Redesigning a nanobody against Hsp20

The target was the molecular chaperone Hsp20, possibly a single domain of it: MIRELGRSLGNTVMETVGRAASRVQERRPLPVDLLESEDAFLAVFDAPGATSSDVQVRFDDDAVEVRIDRFRDFYEGFEMLVPGRGLSLDGRVSLPEDAAVDPDEADATLRRNGTLEVRIPKDGDESEMHVEAESTDIEDIEESTETTEDTDAPEA

The starting nanobody was: QVQLQESGGGLVAAGGSLRLSCAASGNTSGLNVMGWYRQAPGKERELVASITYGGSTIYADSVKGRFTISRDNAKNTVYLAMASLKPEDTAVYYCAATKWLGLSDGPPPESTYDYWGQGTQVTVSS

Predicted structure:
């Protein structure tokens, strides 16, 4: 009886420690790197133990956000002693102030190594349109074309 | 920050048609999924149809072939064309939208929708 109580208390302690650890993981943001190229930003999140069906991404408030709702597999014949892995994980990274981006064209890829890559293109206005101005405009820039739709189209 | 306004509901005879509209305003950049839910009296709210920014659609089985969802990204407006209406389609129809986008092909869970309209009543008389 006393040994059974000691073992039961030991199991309870292990389970309690595991749940505390899992909550700590769930409250800490997923680590992320933010990179920039000439035409895009790239956010690279740790996405441990996630499948594509576990992952949601969004862009809001000039930040990339990730949510992972993963679950534990069933292991027949095993008993959980320490439930230490967090199941609901989140990450966020803000883009630089004044970044001009097109979030509607963003895309995301989950790699096999457990990293999630979220690419957000920079706003692709036709400003490389280099205009020409003679009379009025001069517009040509790094590439080569003309075009001229008036850029005061109502674009926010 | 995003407001959704439905219109187009009303009373229609069975077999008739209606077209619902929902305009989004506010900070609408990145509004990846828009769609329609409905709730009939005494029932749980259920997905009717959803559409992504890129045009991919999902329909509830009960409305396939009768309802068509479409989206005008320039106007931030989603539409639901409802044809061959049945009394069982009677419900309050809610526009819903989210900036969350999943990486799988399934419909986003209802809990991912952060923005909801006030609802518009559709009543189909027998």
């Amino acid at each position: 009886m006393i040994r059974e109580l000691g073992r039961s208390l030991g199991n309870t302690v292990m389970e309690t420690v595991g749940r505390a650890a899992s909550r700590v993981q769930e409250r800490r943001p997923l680590p992320v790197d933010l990179l920039e190229s000439e035409d895009a930003f790239l956010a690279v999140f740790d996405a441990p133990g996630a499948t594509s069906s576990d992952v949601q991404v969004r862009f809001d408030d000039d930040a990339v956000e990730v949510r992972i709702d993963r679950f534990r597999d069933f292991y027949e014949g095993f008993e959980m002693l320490v439930p230490g892995r967090g199941l609901s994980l989140d990450g966020r990274v803000s883009l630089p102030e004044d970044a001009a981006v097109d979030p509607d064209e963003a895309d995301a890829t989950l790699r096999r190594n457990g990293t999630l890559e979220v690419r957000i293109p920079k706003d692709g206005d036709e400003s490389e349109m280099h205009v020409e101005a003679e009379s009025t405009d001069i517009e040509d820039i790094e590439e080569s074309t003309e075009t001229t739709e008036d850029t005061d189209a109502p674009e926010a | 920050q995003v407001q959704l306004q439905e219109s187009g509901g009303g009373l229609v005879a069975a077999g008739g048609s209606l077209r619902l509209s929902c305009a989004a305003s506010g900070n609408t950049s990145g509004l990846n999924v828009m769609g329609w839910y409905r709730q009939a009296p005494g029932k749980e709210r259920e997905l009717v149809a959803s559409i992504t920014y890129g045009g991919s659609t999902i329909y509830a089985d009960s409305v396939k072939g009768r309802f068509t969802i479409s989206r005008d990204n320039a106007k931030n407006t989603v539409y639901l064309a409802m044809a061959s209406l049945k009394p069982e389609d009677t419900a309050v129809y809610y526009c819903a939208a989210t900036k969350w986008l999943g990486l799988s092909d399934g419909p986003p869970p209802e809990s991912t929708y952060d923005y909801w309209g006030q609802g518009t009543q559709v009543t189909v008389s027998s």

The site centred on the target strand from Val55 to Phe59. In the nanobody's CDR3 loop, Leu101 and Leu103 made backbone hydrogen bonds with target Val57 and Val55, while Trp100 lay across that strand and its neighbour. Binder Lys99 and Asp114 formed salt bridges with target Asp60 and Arg58, and Gly30 in CDR1 and Tyr53 in CDR2 met a target loop at Asp104.

Numbering runs sequentially along each chain, not by an antibody scheme. Every structure, and every gain or loss in binding, was computed rather than measured. Each mutant was built from and compared with the best design so far, the incumbent.

Binding with Leu103→Thr was predicted to worsen sharply, and the swap was dropped. Leucine had rested against target Ser52 and Val55, whereas the mutant could not be placed reliably at all. Threonine is shorter and more polar, so it probably supplied too little hydrophobic surface.

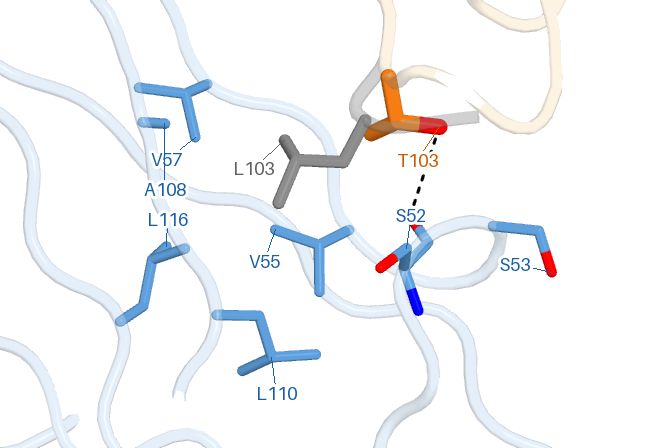
Leu103→Thr near target Ser52, Val55 and Ala108, with the old side chain gray, the new one orange and target residues blue. Each close-up shows one of several predicted models, with close polar atoms joined by dashes; the text goes by what most predictions agree on, which may be fewer bonds.

For Tyr53→Ser, Lys99→Arg and Thr112→Ser together, the computed verdict was strongly destabilizing for binding, so the incumbent stayed. No dependable complex emerged. Serine may have been too small to replace the ring of Tyr53 against target Asp104, but the three effects could not be separated.

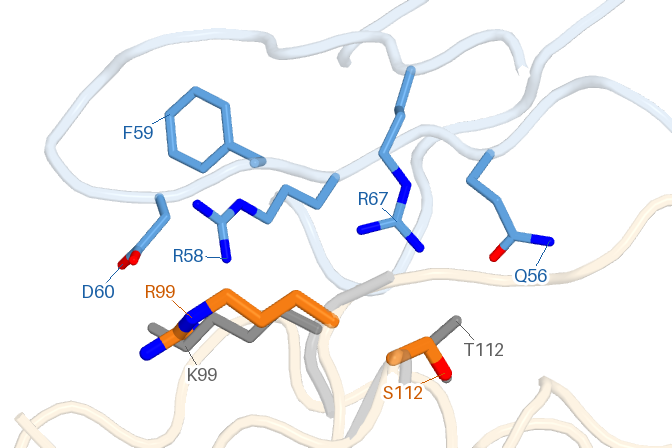
Lys99→Arg and Thr112→Ser, overlaid on the earlier design's pose, near target Gln56, Arg58, Asp60 and Arg67.

Gly30→Arg was tried next; modelled binding dropped, and glycine was kept. Its backbone had hydrogen-bonded to target Asp104. Arginine leaned on that residue and bonded to its backbone, and binder Gly102 gained a bond to target Gln56. However, binder Lys99 lost its contact with target Arg58 and its salt bridge to Asp60, which may have outweighed the gains.

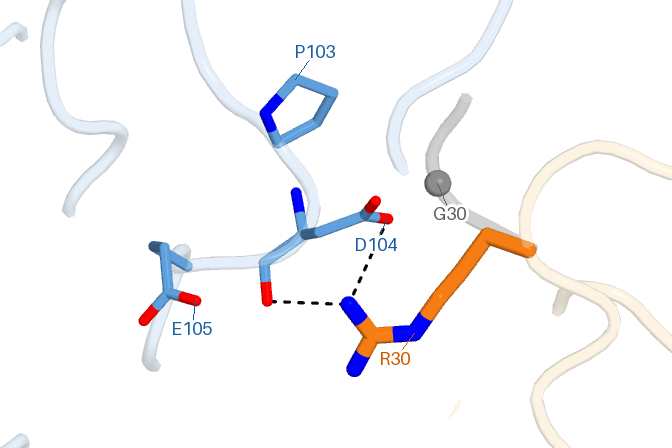
Gly30→Arg beside target Pro103, Asp104 and Glu105.

With Ser29→Val and Tyr53→Asn, predicted binding worsened, and neither was retained. Valine settled against target Pro103, but asparagine only grazed target Asp104, where tyrosine had packed. The new hydrophobic contact perhaps failed to repay the loss of a broad ring.

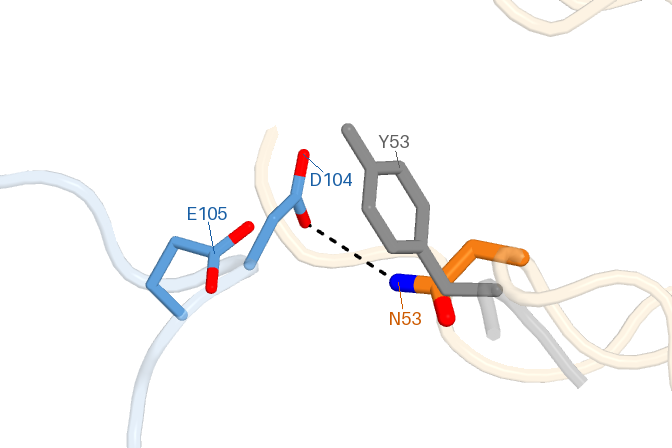
Tyr53→Asn beside target Asp104 and Glu105.

The swap Asp114→Glu was computed to stabilize binding, and this mutant became the incumbent. The salt bridge to target Arg58 persisted. Elsewhere, binder Asn27 and Thr112 gained hydrogen bonds to target Asp60 and Gln56, and binder Leu103 reached target Ala108. Glutamate carries the same charge one carbon farther out, which may have let the nanobody settle more comfortably.

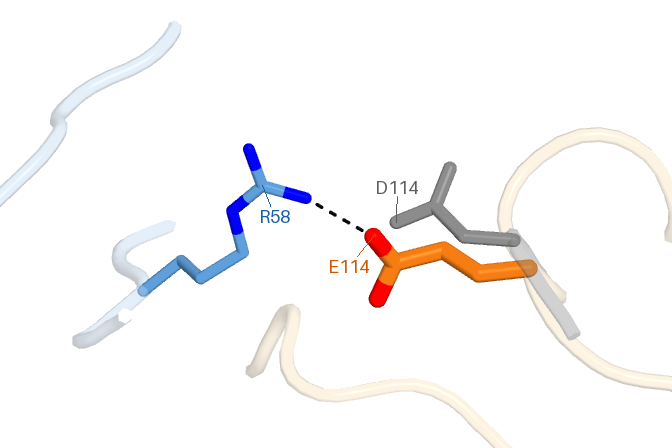
Asp114→Glu beside target Arg58.

When Leu103→Tyr was tried, modelled binding fell steeply, so leucine stayed. Tyrosine still touched target Ser52 and Val55, but lost Ala108 and the backbone bond to Val55. The nanobody shifted, and its Asn27 and Thr112 lost their new hydrogen bonds. A long, rigid ring with a polar tip seemed a poor match for this largely hydrophobic patch.

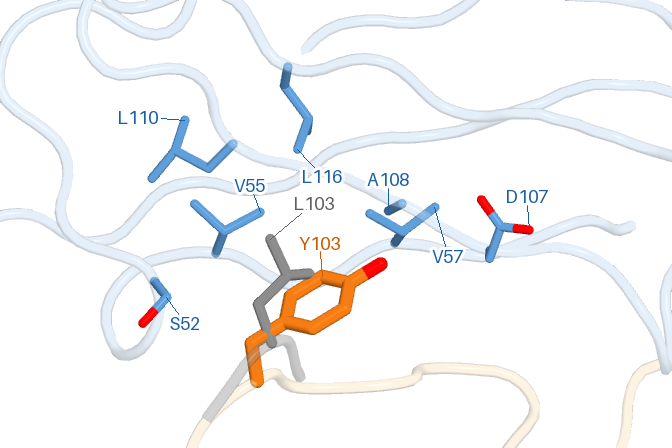
Leu103→Tyr among target Ser52, Val55, Ala108 and Leu110.

Binding with Lys99→Arg and Leu101→Phe was predicted to improve, and both were carried forward. Arginine preserved lysine's contacts, including the salt bridge to target Asp60. Phenylalanine kept the backbone bond to target Val57 and added packing against Val57, Ala106, Asp107 and Ala108. Binder Leu103 reached target Thr109 and Leu110, though its backbone bond to Val55 disappeared, as did the hydrogen bonds from binder Asn27 and Thr112. The ring's wider coverage was a plausible source of the gain, but neither swap was tested alone.

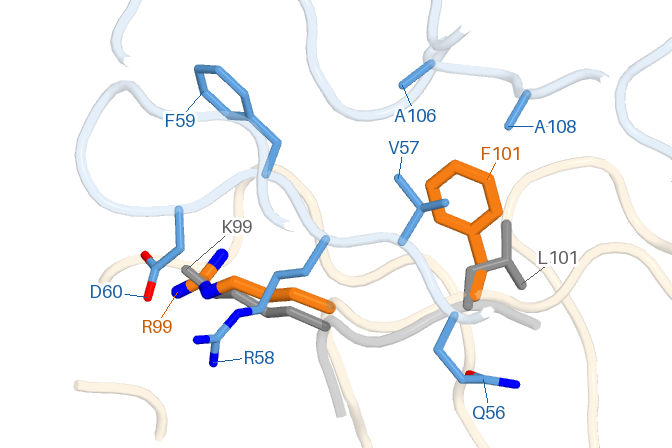
Leu101→Phe and Lys99→Arg near target Val57, Arg58, Asp60, Ala106 and Ala108.

Tyr53→Arg, Gly54→Val and Leu103→Phe drew a computed verdict of strongly destabilizing for binding and were discarded. Arginine stayed against target Asp104 and bonded to its backbone, while valine, like glycine, made no lasting contact. Phenylalanine kept leucine's partners and added target Leu116, but the nanobody moved and its Phe101 lost target Ala106 and Asp107. A second ring may have crowded the first, although the other swaps could also have contributed.

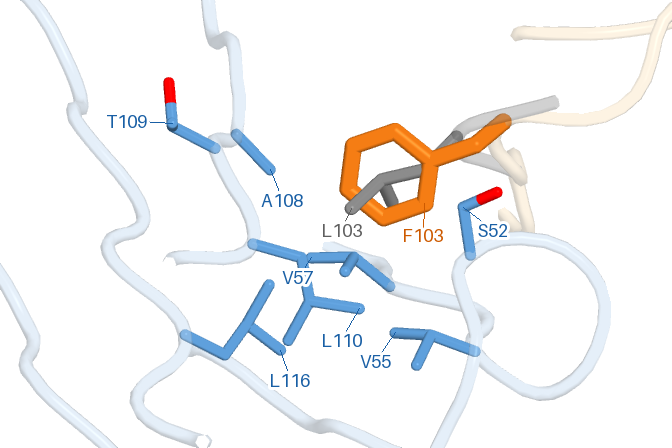
Leu103→Phe among target Val55, Ala108, Leu110 and Leu116.

Gly30→Leu and Phe101→Tyr were tried together; predicted binding dropped sharply, and the incumbent held. Leucine packed against target Pro103 and Asp104 without glycine's hydrogen bond. Tyrosine held on to target Val57 but traded Ala106 through Ala108 for Phe59, perhaps because its hydroxyl was hard to bury there. Binder Tyr53, Arg99 and Leu103 also lost contacts.

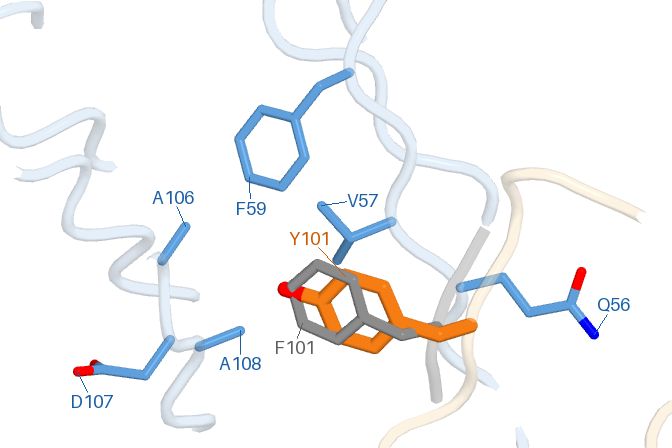
Phe101→Tyr near target Val57, Phe59, Ala106 and Ala108.

Binding with Arg99→Glu was expected to be far worse, so arginine remained. It had touched target Arg58 and paired with Asp60, whereas the mutant had no trustworthy placement. Reversing the charge likely turned attraction to Asp60 into repulsion.

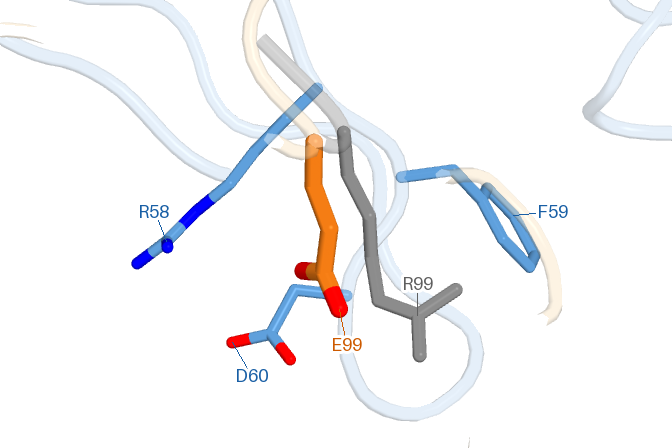
Arg99→Glu beside target Arg58, Phe59 and Asp60.

For Ile58→Asn, Pro108→Leu and Thr112→Ser, the computed verdict was stabilizing for binding, and all three entered the incumbent. Leucine reached target Gln56, where proline had made no steady contact, and serine replaced threonine's packing on Gln56 with a hydrogen bond. Glutamine can accommodate both, having a nonpolar stem and a polar tip. Binder position 58 had no stable target contact before or after, and no single swap could be credited.

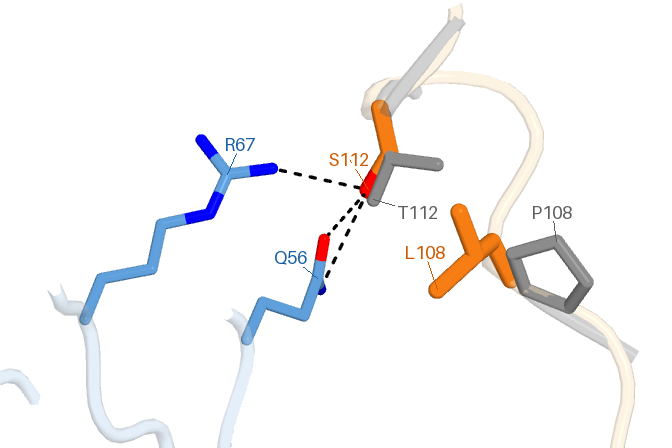
Thr112→Ser and Pro108→Leu near target Gln56 and Arg67.

With Gly30→Met and Asn32→His, modelled binding fell a long way, and both were set aside. Methionine exchanged glycine's hydrogen bond for packing on target Phe59 and Pro103, and histidine pressed on target Asp104, which asparagine had only brushed. Meanwhile binder Phe101 lost target Ala106 through Ala108, suggesting that added bulk in CDR1 disturbed the seating of CDR3.

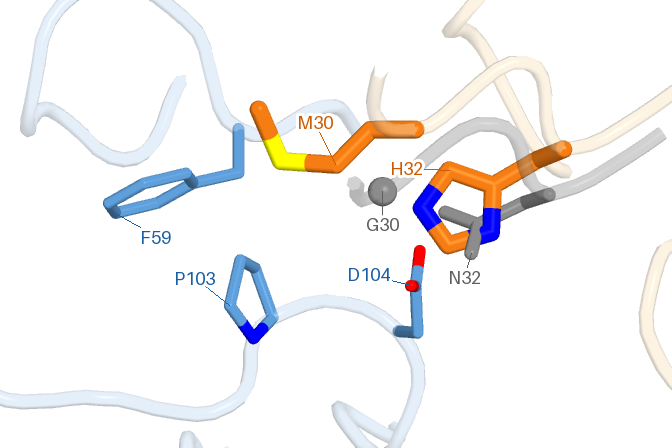
Gly30→Met and Asn32→His near target Phe59, Pro103 and Asp104.

Binding with Asn32→Leu, Trp100→Arg and Gly102→Pro was predicted to worsen greatly, leaving the incumbent in place. There was no credible complex to inspect. The asparagine and glycine had made only glancing contact, but tryptophan had covered target Gln56 through Arg58 and Glu65 through Arg67. Its replacement may have been repelled by those two arginines, and proline could have strained the backbone alongside the target strand.

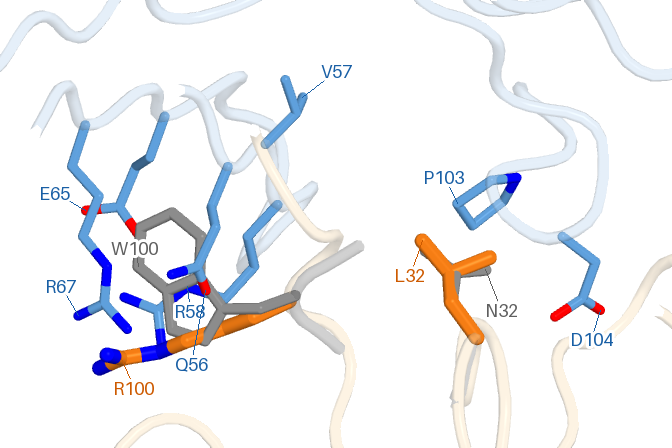
Trp100→Arg and Asn32→Leu, overlaid on the earlier design's pose, near target Arg58, Glu65, Arg67 and Asp104.

Phe101→Met with Leu103→Tyr was computed to destabilize binding severely and was not kept. Methionine retained target Val57 but lost Ala106 through Ala108. Tyrosine kept leucine's packing and even added hydrogen bonds to the backbone of target Val55 and Leu110. Those bonds apparently could not offset the missing ring at binder position 101, the extra bulk at 103, or both.

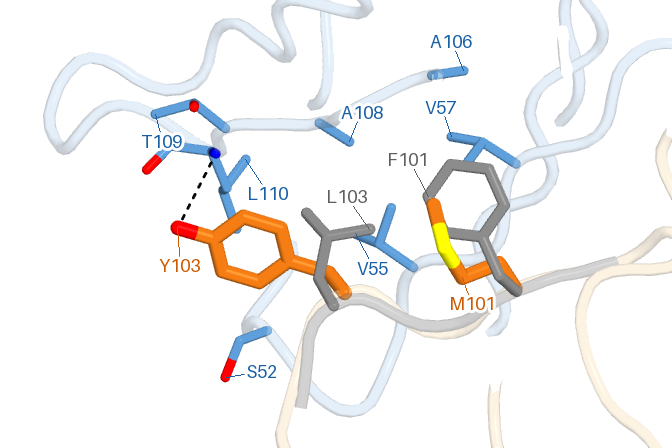
Leu103→Tyr and Phe101→Met among target Val55, Val57, Ala108 and Leu110.

Gly30→Glu and Gly102→Ser were tried; predicted binding dropped heavily, and both glycines stayed. Glutamate kept the backbone bond to target Asp104 and added packing on Phe59 and Pro103, while serine, like glycine, only skimmed the target. Binder Leu103 regained its backbone bond to target Val55 but lost Thr109, and binder Phe101 lost target Ala106 and Asp107. Once more, new contacts seemed to come at the expense of CDR3 packing.

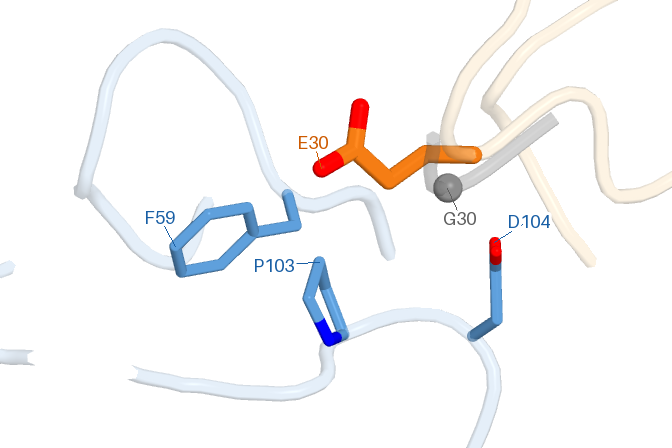
Gly30→Glu beside target Phe59, Pro103 and Asp104.

The best design combined Ile58→Asn, Lys99→Arg, Leu101→Phe, Pro108→Leu, Thr112→Ser and Asp114→Glu. It had a confidently modelled interface and was predicted to bind far better than the start. Its sequence was: QVQLQESGGGLVAAGGSLRLSCAASGNTSGLNVMGWYRQAPGKERELVASITYGGSTNYADSVKGRFTISRDNAKNTVYLAMASLKPEDTAVYYCAATRWFGLSDGPLPESSYEYWGQGTQVTVSS

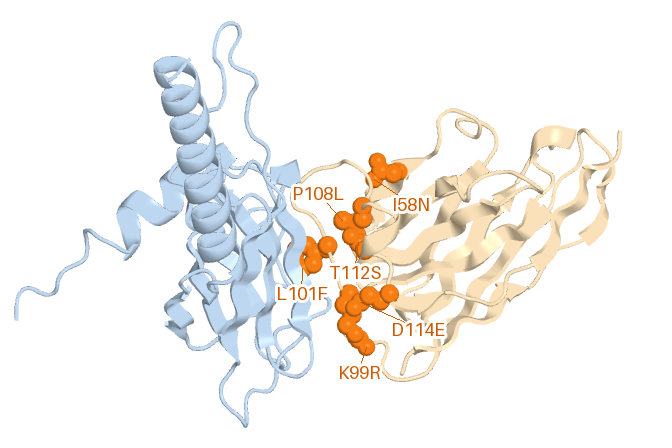
The final complex, with the target pale blue, the binder pale orange and side chains that differ from the start as orange spheres.

The predictions favored a binder whose CDR3 carried the interface: tryptophan at 100 across two target strands, phenylalanine at 101 spanning target Val57 and Ala106 through Ala108, and medium-sized, aliphatic leucine at 103. Around that core they favored glutamate at 114 for target Arg58, and leucine at 108 with serine at 112 for target Gln56. A positive side chain suited binder position 99, although the final model showed only its packing on target Arg58, without the Asp60 salt bridge. Glycine at 30 and tyrosine at 53 remained the preferred partners for target Asp104.

The predictions argued against a negative charge at binder position 99, threonine or an aromatic ring at 103, and larger side chains at 30. Replacing Tyr53, Trp100, Phe101 or Gly102 also fared badly, though always alongside other swaps. Extra contacts were generally a poor trade when they came with looser packing around Phe101.